Client: The target is a bacterial antibiotic biosynthesis monooxygenase: MHAIYFRWKVASGHEQDFERAWQELTELIRAERGGLGSRLHRCADGHYFAYAQWPSELVWAVQPEPTARMAELRNQMRACAELVDGPLRGDVVADLLVSATPE

The starting binder is a nanobody: DVQLVESGGGLVQAGGSLGLSCAASGTVSSRSIMGWYRQAPGKQREMVATSLPGGGTVYADSAKGRFTISRDNAKNTVYLQMNSLKPEDTAVYYCNYILLYGRGGFNEYWGQGTQVTVSS

Computed backbone of the complex, before any changes:
């Protein structure tokens, strides 16, 4: 399993638009690109960070060009926010996460 | 579990064509990554082509323009059409199947491999 971290500074008043674009893009990545999901976090200072998972570094690396919709959603996110950190990537060597909802 | 049945390998002259197929059965889903890998003697296994759940495809540089991956989700089958074959394409070809679950779950399965030999 391969993990990825990103952090953005979201422009004041654009939080809702950023969150909507991020959510739709993440759902497409899960449905169409083999992503294992992601979690988005809002910080007190207008920063956001996300943690995403993939089956392997190879699956992440072999991605085709974005579809027109994925490219549009990335443009919407760029209009709301600046990427300030990432991608930071690594293979999972220990996984002690506990689900908040039992599976 | 998933079982993979590969077919279509064999001996072919340089410049010829072969079609490979791999049928997946068992706990299969359209939410899967299916692909073809190959390993020549003395080399590391390499990706040849990958088919993503949304219909996207990716090719190794050595395969671009000559090989075509396709999938039939109703049959849970992935195909590799190989044209303009070269002696350098000689390898054991492996089917790969990655079954995707929600929230970080996945399983990976490999076929037993099929030999492709390209004579000069």
């Amino acid at each position: 399993m391969h993990a990825i971290y990103f952090r953005w500074k979201v422009a004041s008043g654009h939080e809702q638009d950023f969150e909507r674009a991020w959510q739709e893009l993440t759902e497409l990545i899960r449905a169409e690109r083999g992503g294992l999901g992601s979690r988005l976090h809002r910080c007190a200072d207008g920063h956001y960070f996300a943690y995403a998972q993939w089956p392997s570094e190879l699956v992440w690396a072999v991605q085709p060009e974005p579809t027109a919709r994925m490219a549009e959603l990335r443009n919407q996110m760029r209009a709301c926010a600046e990427l300030v950190d990432g991608p930071l990537r690594g293979d999972v060597v220990a996984d002690l996460l506990v689900s908040a909802t039992p599976e | 579990d998933v079982q993979l049945v590969e077919s279509g390998g064999g001996l072919v002259q340089a410049g010829g064509s072969l079609g490979l197929s791999c049928a997946a059965s068992g706990t299969v889903s359209s939410r899967s990554i299916m692909g073809w890998y190959r390993q020549a003697p003395g080399k590391q296994r390499e990706m040849v082509a990958t088919s993503l759940p949304g219909g996207g495809t990716v090719y190794a540089d050595s395969a671009k323009g000559r090989f075509t991956i396709s999938r039939d989700n109703a049959k849970n089958t992935v195909y590799l059409q190989m044209n303009s074959l070269k002696p350098e394409d000689t390898a054991v070809y492996y089917c790969n199947y990655i079954l995707l679950y929600g929230r970080g779950g996945f399983n990976e399965y490999w076929g037993q491999g099929t030999q492709v030999t390209v004579s000069s």

Where do they meet?

Consultant: Numbering runs sequentially along each chain. The target offers a stretch from R30 to L36, another from P55 to P64, and its two ends. The binder covers it with all three CDR loops and some framework, mostly through nonpolar side chains, with backbone hydrogen bonds from its G54 and G104 to target E32 and L36. Every structure and every shift in binding here is computed, and none has been checked by experiment.

Client: True or false: with L52->M, the binder is predicted to bind less well than the starting sequence.

Consultant: False; predicted binding improves. In CDR2, methionine lies against target R33 and P64, as leucine does. Binder M47 gains contact with target V62, and binder V58 with target Q63, so the unbranched side chain may let this face settle closer. This design becomes the parent sequence.

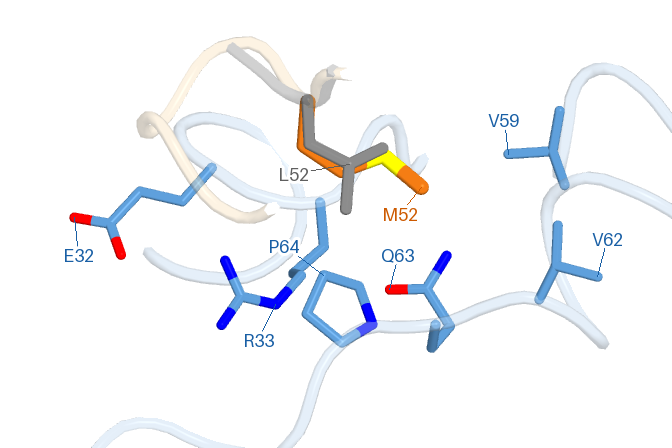
L52->M near target R33 and P64, with the old side chain gray, the new one orange and target residues blue. Only one of the repeated predictions is pictured each time, with dashes for its possible hydrogen bonds; the discussion ignores those that don't recur across predictions.

Client: Is the I98->L/Y101->K/R103->Y variant predicted to be a stronger binder?

Consultant: No, it is expected to bind about as well. In CDR3, L98 only grazes target P55, where isoleucine rests firmly. Position 101 has no stable contact either way, and Y103 gives up arginine's contact with target E103. These losses seem affordable, but the parent sequence stays.

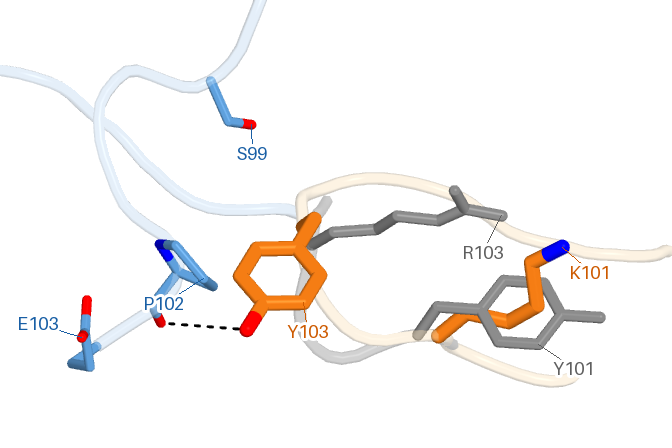
R103->Y and Y101->K with target S99, P102 and E103.

Client: Is predicted binding lower or higher after R31->L/T57->E/I98->F?

Consultant: Much lower. In CDR1, L31 removes a positive charge near target R30, which might be expected to help. E57 skims target P64 as threonine does, and F98 still meets target P55. Yet the pose shifts and binder M47 loses target V62. The larger ring could be responsible, but the three substitutions cannot be separated.

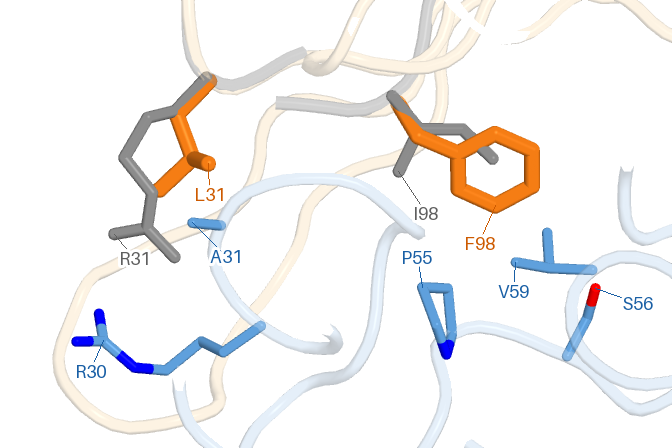
I98->F and R31->L with target R30, A31, P55 and V59.

Client: True or false: I33->F/V58->A/G104->D weakens predicted binding.

Consultant: True, greatly, and no reliable pose emerges. In the parent sequence, binder I33 sits against target G34 and V59, binder V58 covers target V62, Q63 and P64, and G104 lies near target L36. Crowding, lost packing or the new charge could each contribute.

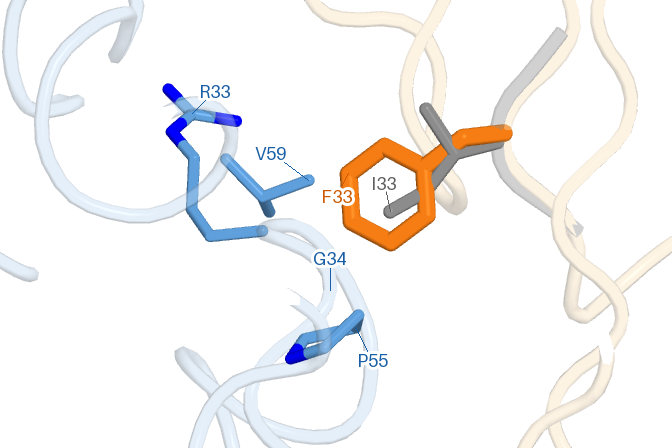
I33->F laid onto the parent's pose, with target G34 and V59.

Client: Does G56->I give a stronger binder in the predictions?

Consultant: No, a far weaker one, with no trustworthy pose. This CDR2 glycine just brushes target R33 and P64. A bulky, branched side chain probably does not fit the space or the loop's shape.

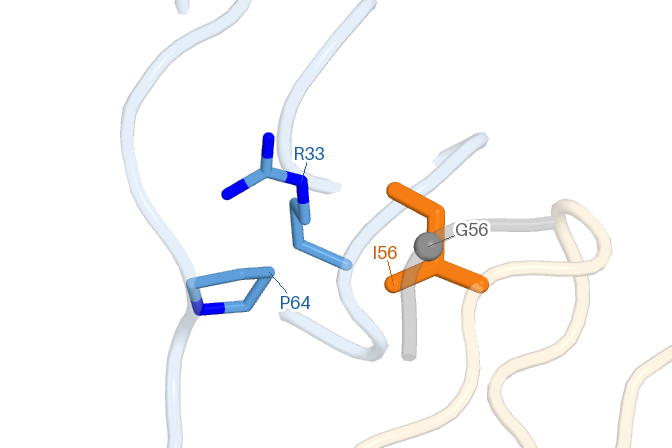
G56->I with target R33 and P64.

Client: Is modelled binding lower or higher after I98->M?

Consultant: Neither; essentially the same. Methionine keeps target P55 and also reaches target V59, while binder M47 loses target V62. The position seems to accept different aliphatic shapes. The parent sequence keeps isoleucine.

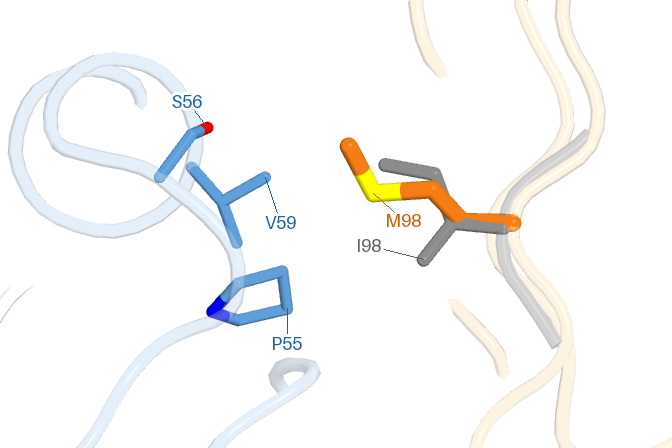
I98->M with target P55, S56 and V59.

Client: True or false: with T50->L/L100->I/N107->T, predicted binding falls below that of the parent sequence.

Consultant: False; it is predicted to bind better. In CDR3, I100 keeps leucine's contact with target G34 and adds target L36. In CDR2, L50 lightly touches target V62, where threonine has no lasting contact, and position 107 stays unengaged. Binder M47 gains target L58, though M52 loses target R33. Fuller nonpolar packing is a plausible reason, but no single substitution can be credited. All three enter the parent sequence.

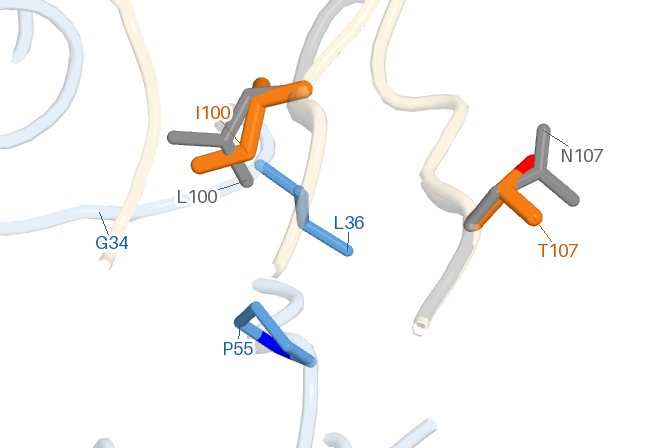
L100->I and N107->T with target G34, L36 and P55.

Client: Is the M52->K variant expected to bind more strongly?

Consultant: No, much more weakly in the prediction, and its placement is uncertain. Methionine lies against the ring of target P64. Lysine is similarly long and flexible, but brings a positive charge to that nonpolar contact, close to target R33, which probably explains the loss.

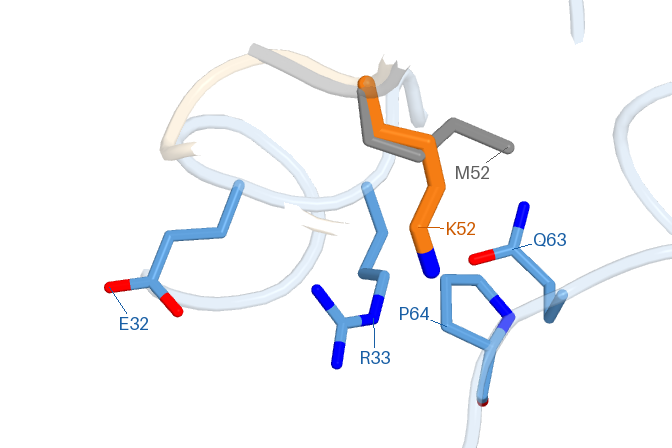
M52->K laid onto the parent's pose, with target R33 and P64.

Client: Does G56->A move predicted binding lower or higher?

Consultant: Neither, to any real extent. The new methyl group rests on target P64. Binder M52 trades target P64 for R33, binder P53 gains target R33 and G34, and binder V58 loses target Q63. The gains and losses appear to cancel, and glycine stays.

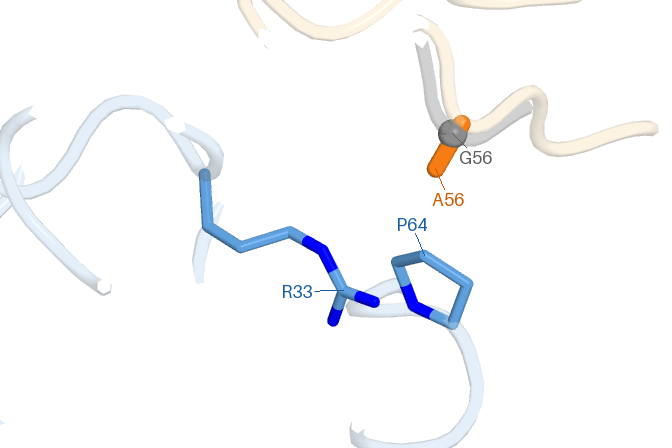
G56->A with target R33 and P64.

Client: True or false: with I33->P, the modelled binder no longer binds as well as the parent sequence.

Consultant: True, it is predicted to bind less well. Proline keeps target G34 but loses target V59, suggesting that isoleucine's reach to that nonpolar side chain matters. Proline may also constrain the CDR1 backbone.

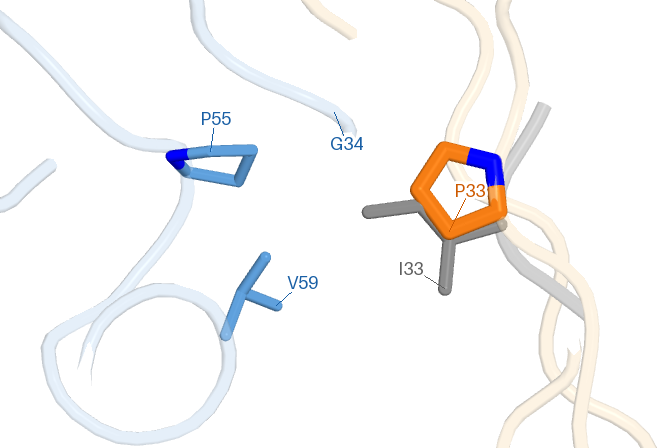
I33->P with target G34, P55 and V59.

Client: Is R31->K/G54->A/I98->W a stronger binder by prediction?

Consultant: No, a far weaker one. K31 moves the charge away from target R30, and W98 still meets target P55. A54 touches target E32 but lacks glycine's backbone hydrogen bond to it, and binder V58 loses target Q63. The missing bond and the large ring are both suspects.

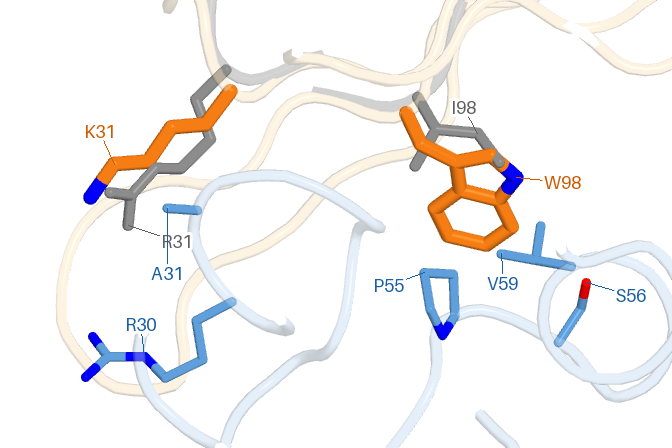
I98->W and R31->K with target R30, A31, P55 and V59.

Client: Is computed binding lower or higher after G54->M/I100->M/F106->W?

Consultant: Far lower. M100 retains target G34 and L36, and W106 retains phenylalanine's partners, target M1, L36 and P55. At binder position 54, side-chain contact again replaces the hydrogen bond to target E32, and V58 again loses target Q63. That repetition points toward the glycine without isolating it.

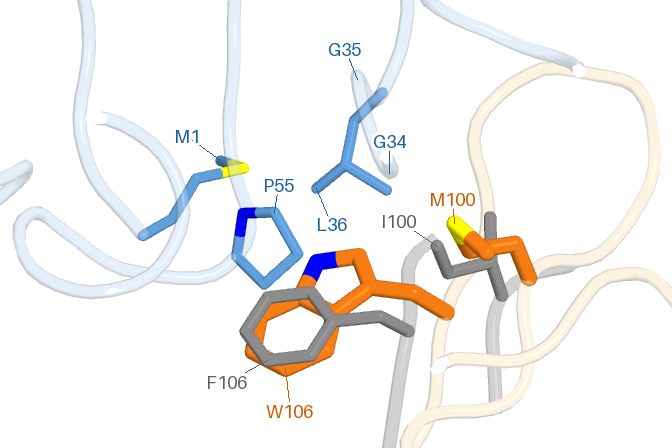
F106->W and I100->M with target M1, G34, L36 and P55.

Client: True or false: M52->I lowers predicted binding.

Consultant: True, by a wide margin. Isoleucine still meets target P64, but binder G54 loses its bond to target E32, and binder M47 and V58 lose target V62 and Q63. A new hydrogen bond from the backbone of binder G102 to target R30 does not compensate. Branching next to the backbone may unseat CDR2, so being nonpolar seems insufficient here.

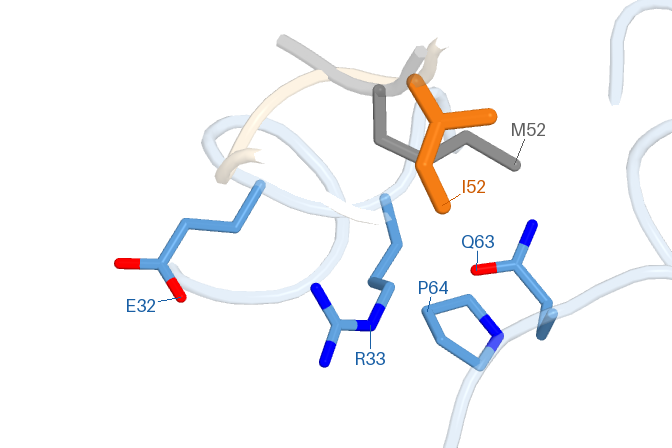
M52->I with target E32, R33, Q63 and P64.

Client: Is the I33->V/P53->H/G56->Y variant predicted to bind more tightly?

Consultant: No, far more weakly, with no dependable pose. Valine shortens the side chain that reaches target V59. Binder P53 skims target A31 through G34, and G56 skims target R33 and P64. Two large rings may overcrowd this loop, though the cause is unresolved.

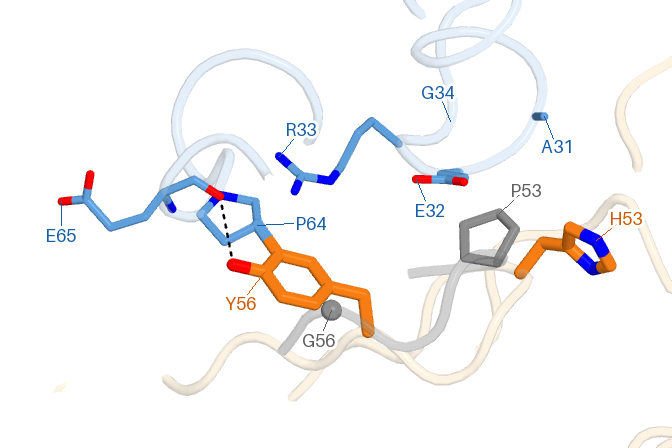
G56->Y and P53->H with target A31, E32, R33, G34 and P64.

Client: And T57->V: is predicted binding lower or higher?

Consultant: Essentially unchanged. Both side chains make only glancing contact with target P64, so swapping a hydroxyl for a methyl probably matters little. The parent sequence keeps threonine.

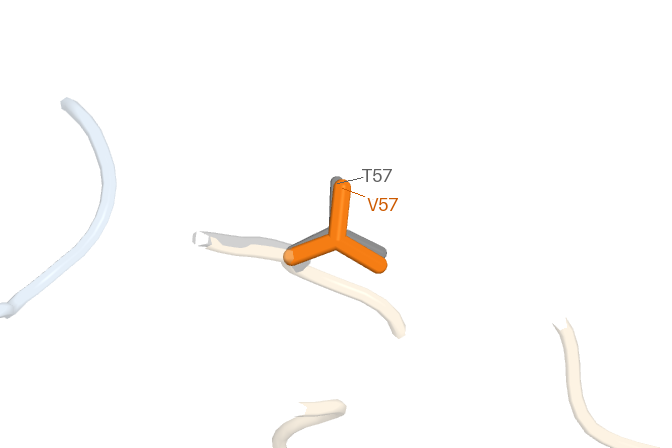
T57->V, with no target residue close enough to be drawn.

Client: True or false: P53->K/R103->H/G104->F is expected to bind less well than the parent sequence.

Consultant: True, far less well, and the pose cannot be trusted. Lysine puts a positive charge near target R33, histidine replaces the arginine touching target E103, and phenylalanine adds bulk where glycine passes target L36 and Q53. Any of these might contribute.

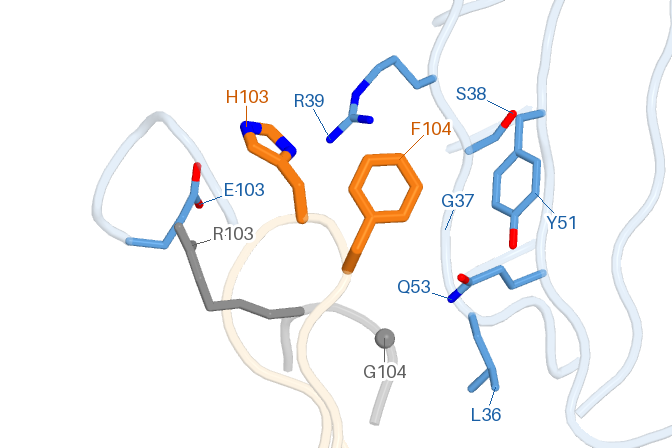
R103->H and G104->F with target L36, Q53 and E103.

Client: Does I33->V/G54->L/R103->V make a stronger predicted binder?

Consultant: No, a much weaker one. Binder V33 loses target V59 and hardly reaches G34, while V103 loses target E103. L54 lies against target A31 and E32 without the backbone hydrogen bond. Three contacts suffer together, so the blame cannot be assigned.

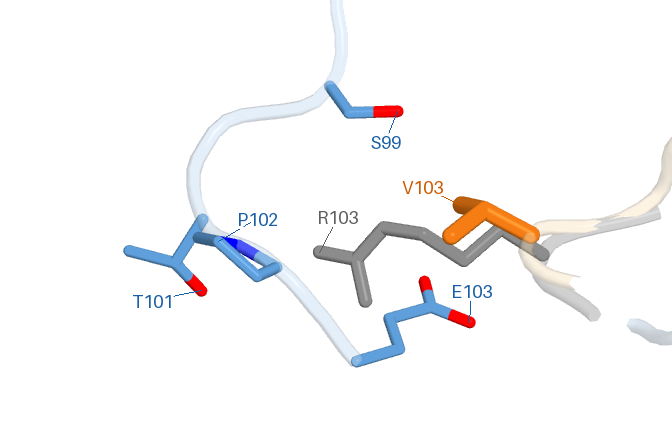
R103->V with target S99, T101, P102 and E103.

Client: On the present parent sequence, is predicted binding lower or higher after G56->I?

Consultant: Much lower, as on the earlier one. This time there is a pose: isoleucine presses on target R33 and P64, while binder M52 loses target P64 and V58 loses target Q63. It seems to gain contacts by displacing its neighbors.

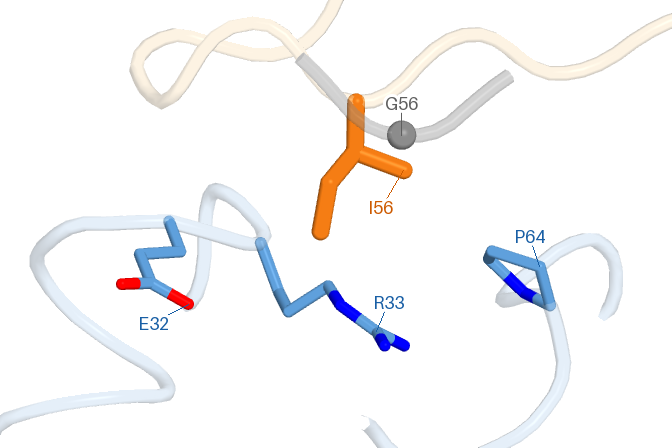
G56->I with target E32, R33 and P64.

Client: True or false: G56->Y alone reduces predicted binding.

Consultant: True, sharply. Tyrosine takes over target P64, and binder M47, M52 and V58 lose target V62, P64 and Q63, respectively. New contacts with target G34 and R30 do not make up for it. Since alanine is tolerated, size is the likely problem.

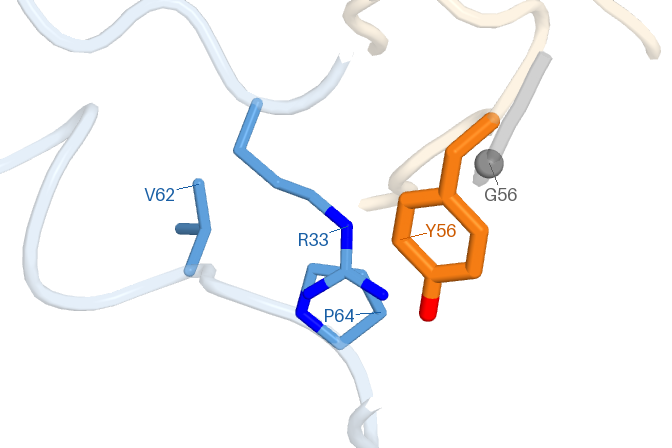
G56->Y with target R33, V62 and P64.

Client: Which design is best overall?

Consultant: The one carrying T50->L/L52->M/L100->I/N107->T. It is predicted to bind far better than the start, with moderate confidence in the interface: DVQLVESGGGLVQAGGSLGLSCAASGTVSSRSIMGWYRQAPGKQREMVALSMPGGGTVYADSAKGRFTISRDNAKNTVYLQMNSLKPEDTAVYYCNYILIYGRGGFTEYWGQGTQVTVSS

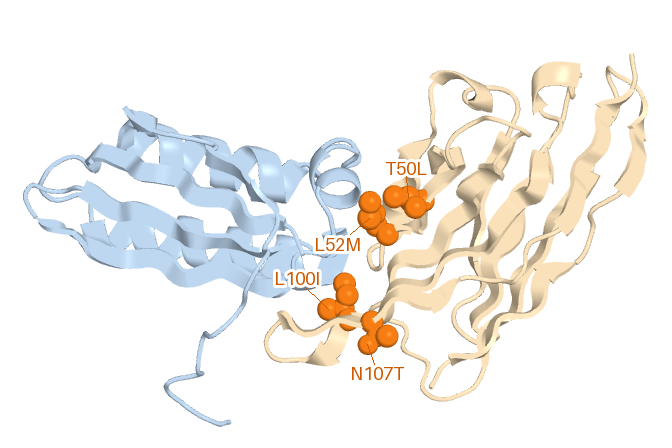
The whole final complex, with the target pale blue, the binder pale orange and side chains that differ from the start as orange spheres.

Client: What does this target want from a binder?

Consultant: The predictions favor close nonpolar packing. Binder Y37, M47 and V58 together cover target L58 and V62 to P64. Methionine is preferred at 52, against target P64, and isoleucine at 33, reaching target G34 and V59. In CDR3, an aliphatic residue at 98 meets target P55, I100 meets target G34 and L36, and F106 spans target M1, L36 and P55.

They also favor small residues in CDR2: glycine or alanine at 56, and probably glycine at 54, preserving the backbone bond to target E32. They disfavor lysine or isoleucine at 52, proline at 33 and bulk at 56. Aromatic rings at 98 and replacements at 53, 54 or 104 also warrant caution, although that evidence comes only from combined substitutions.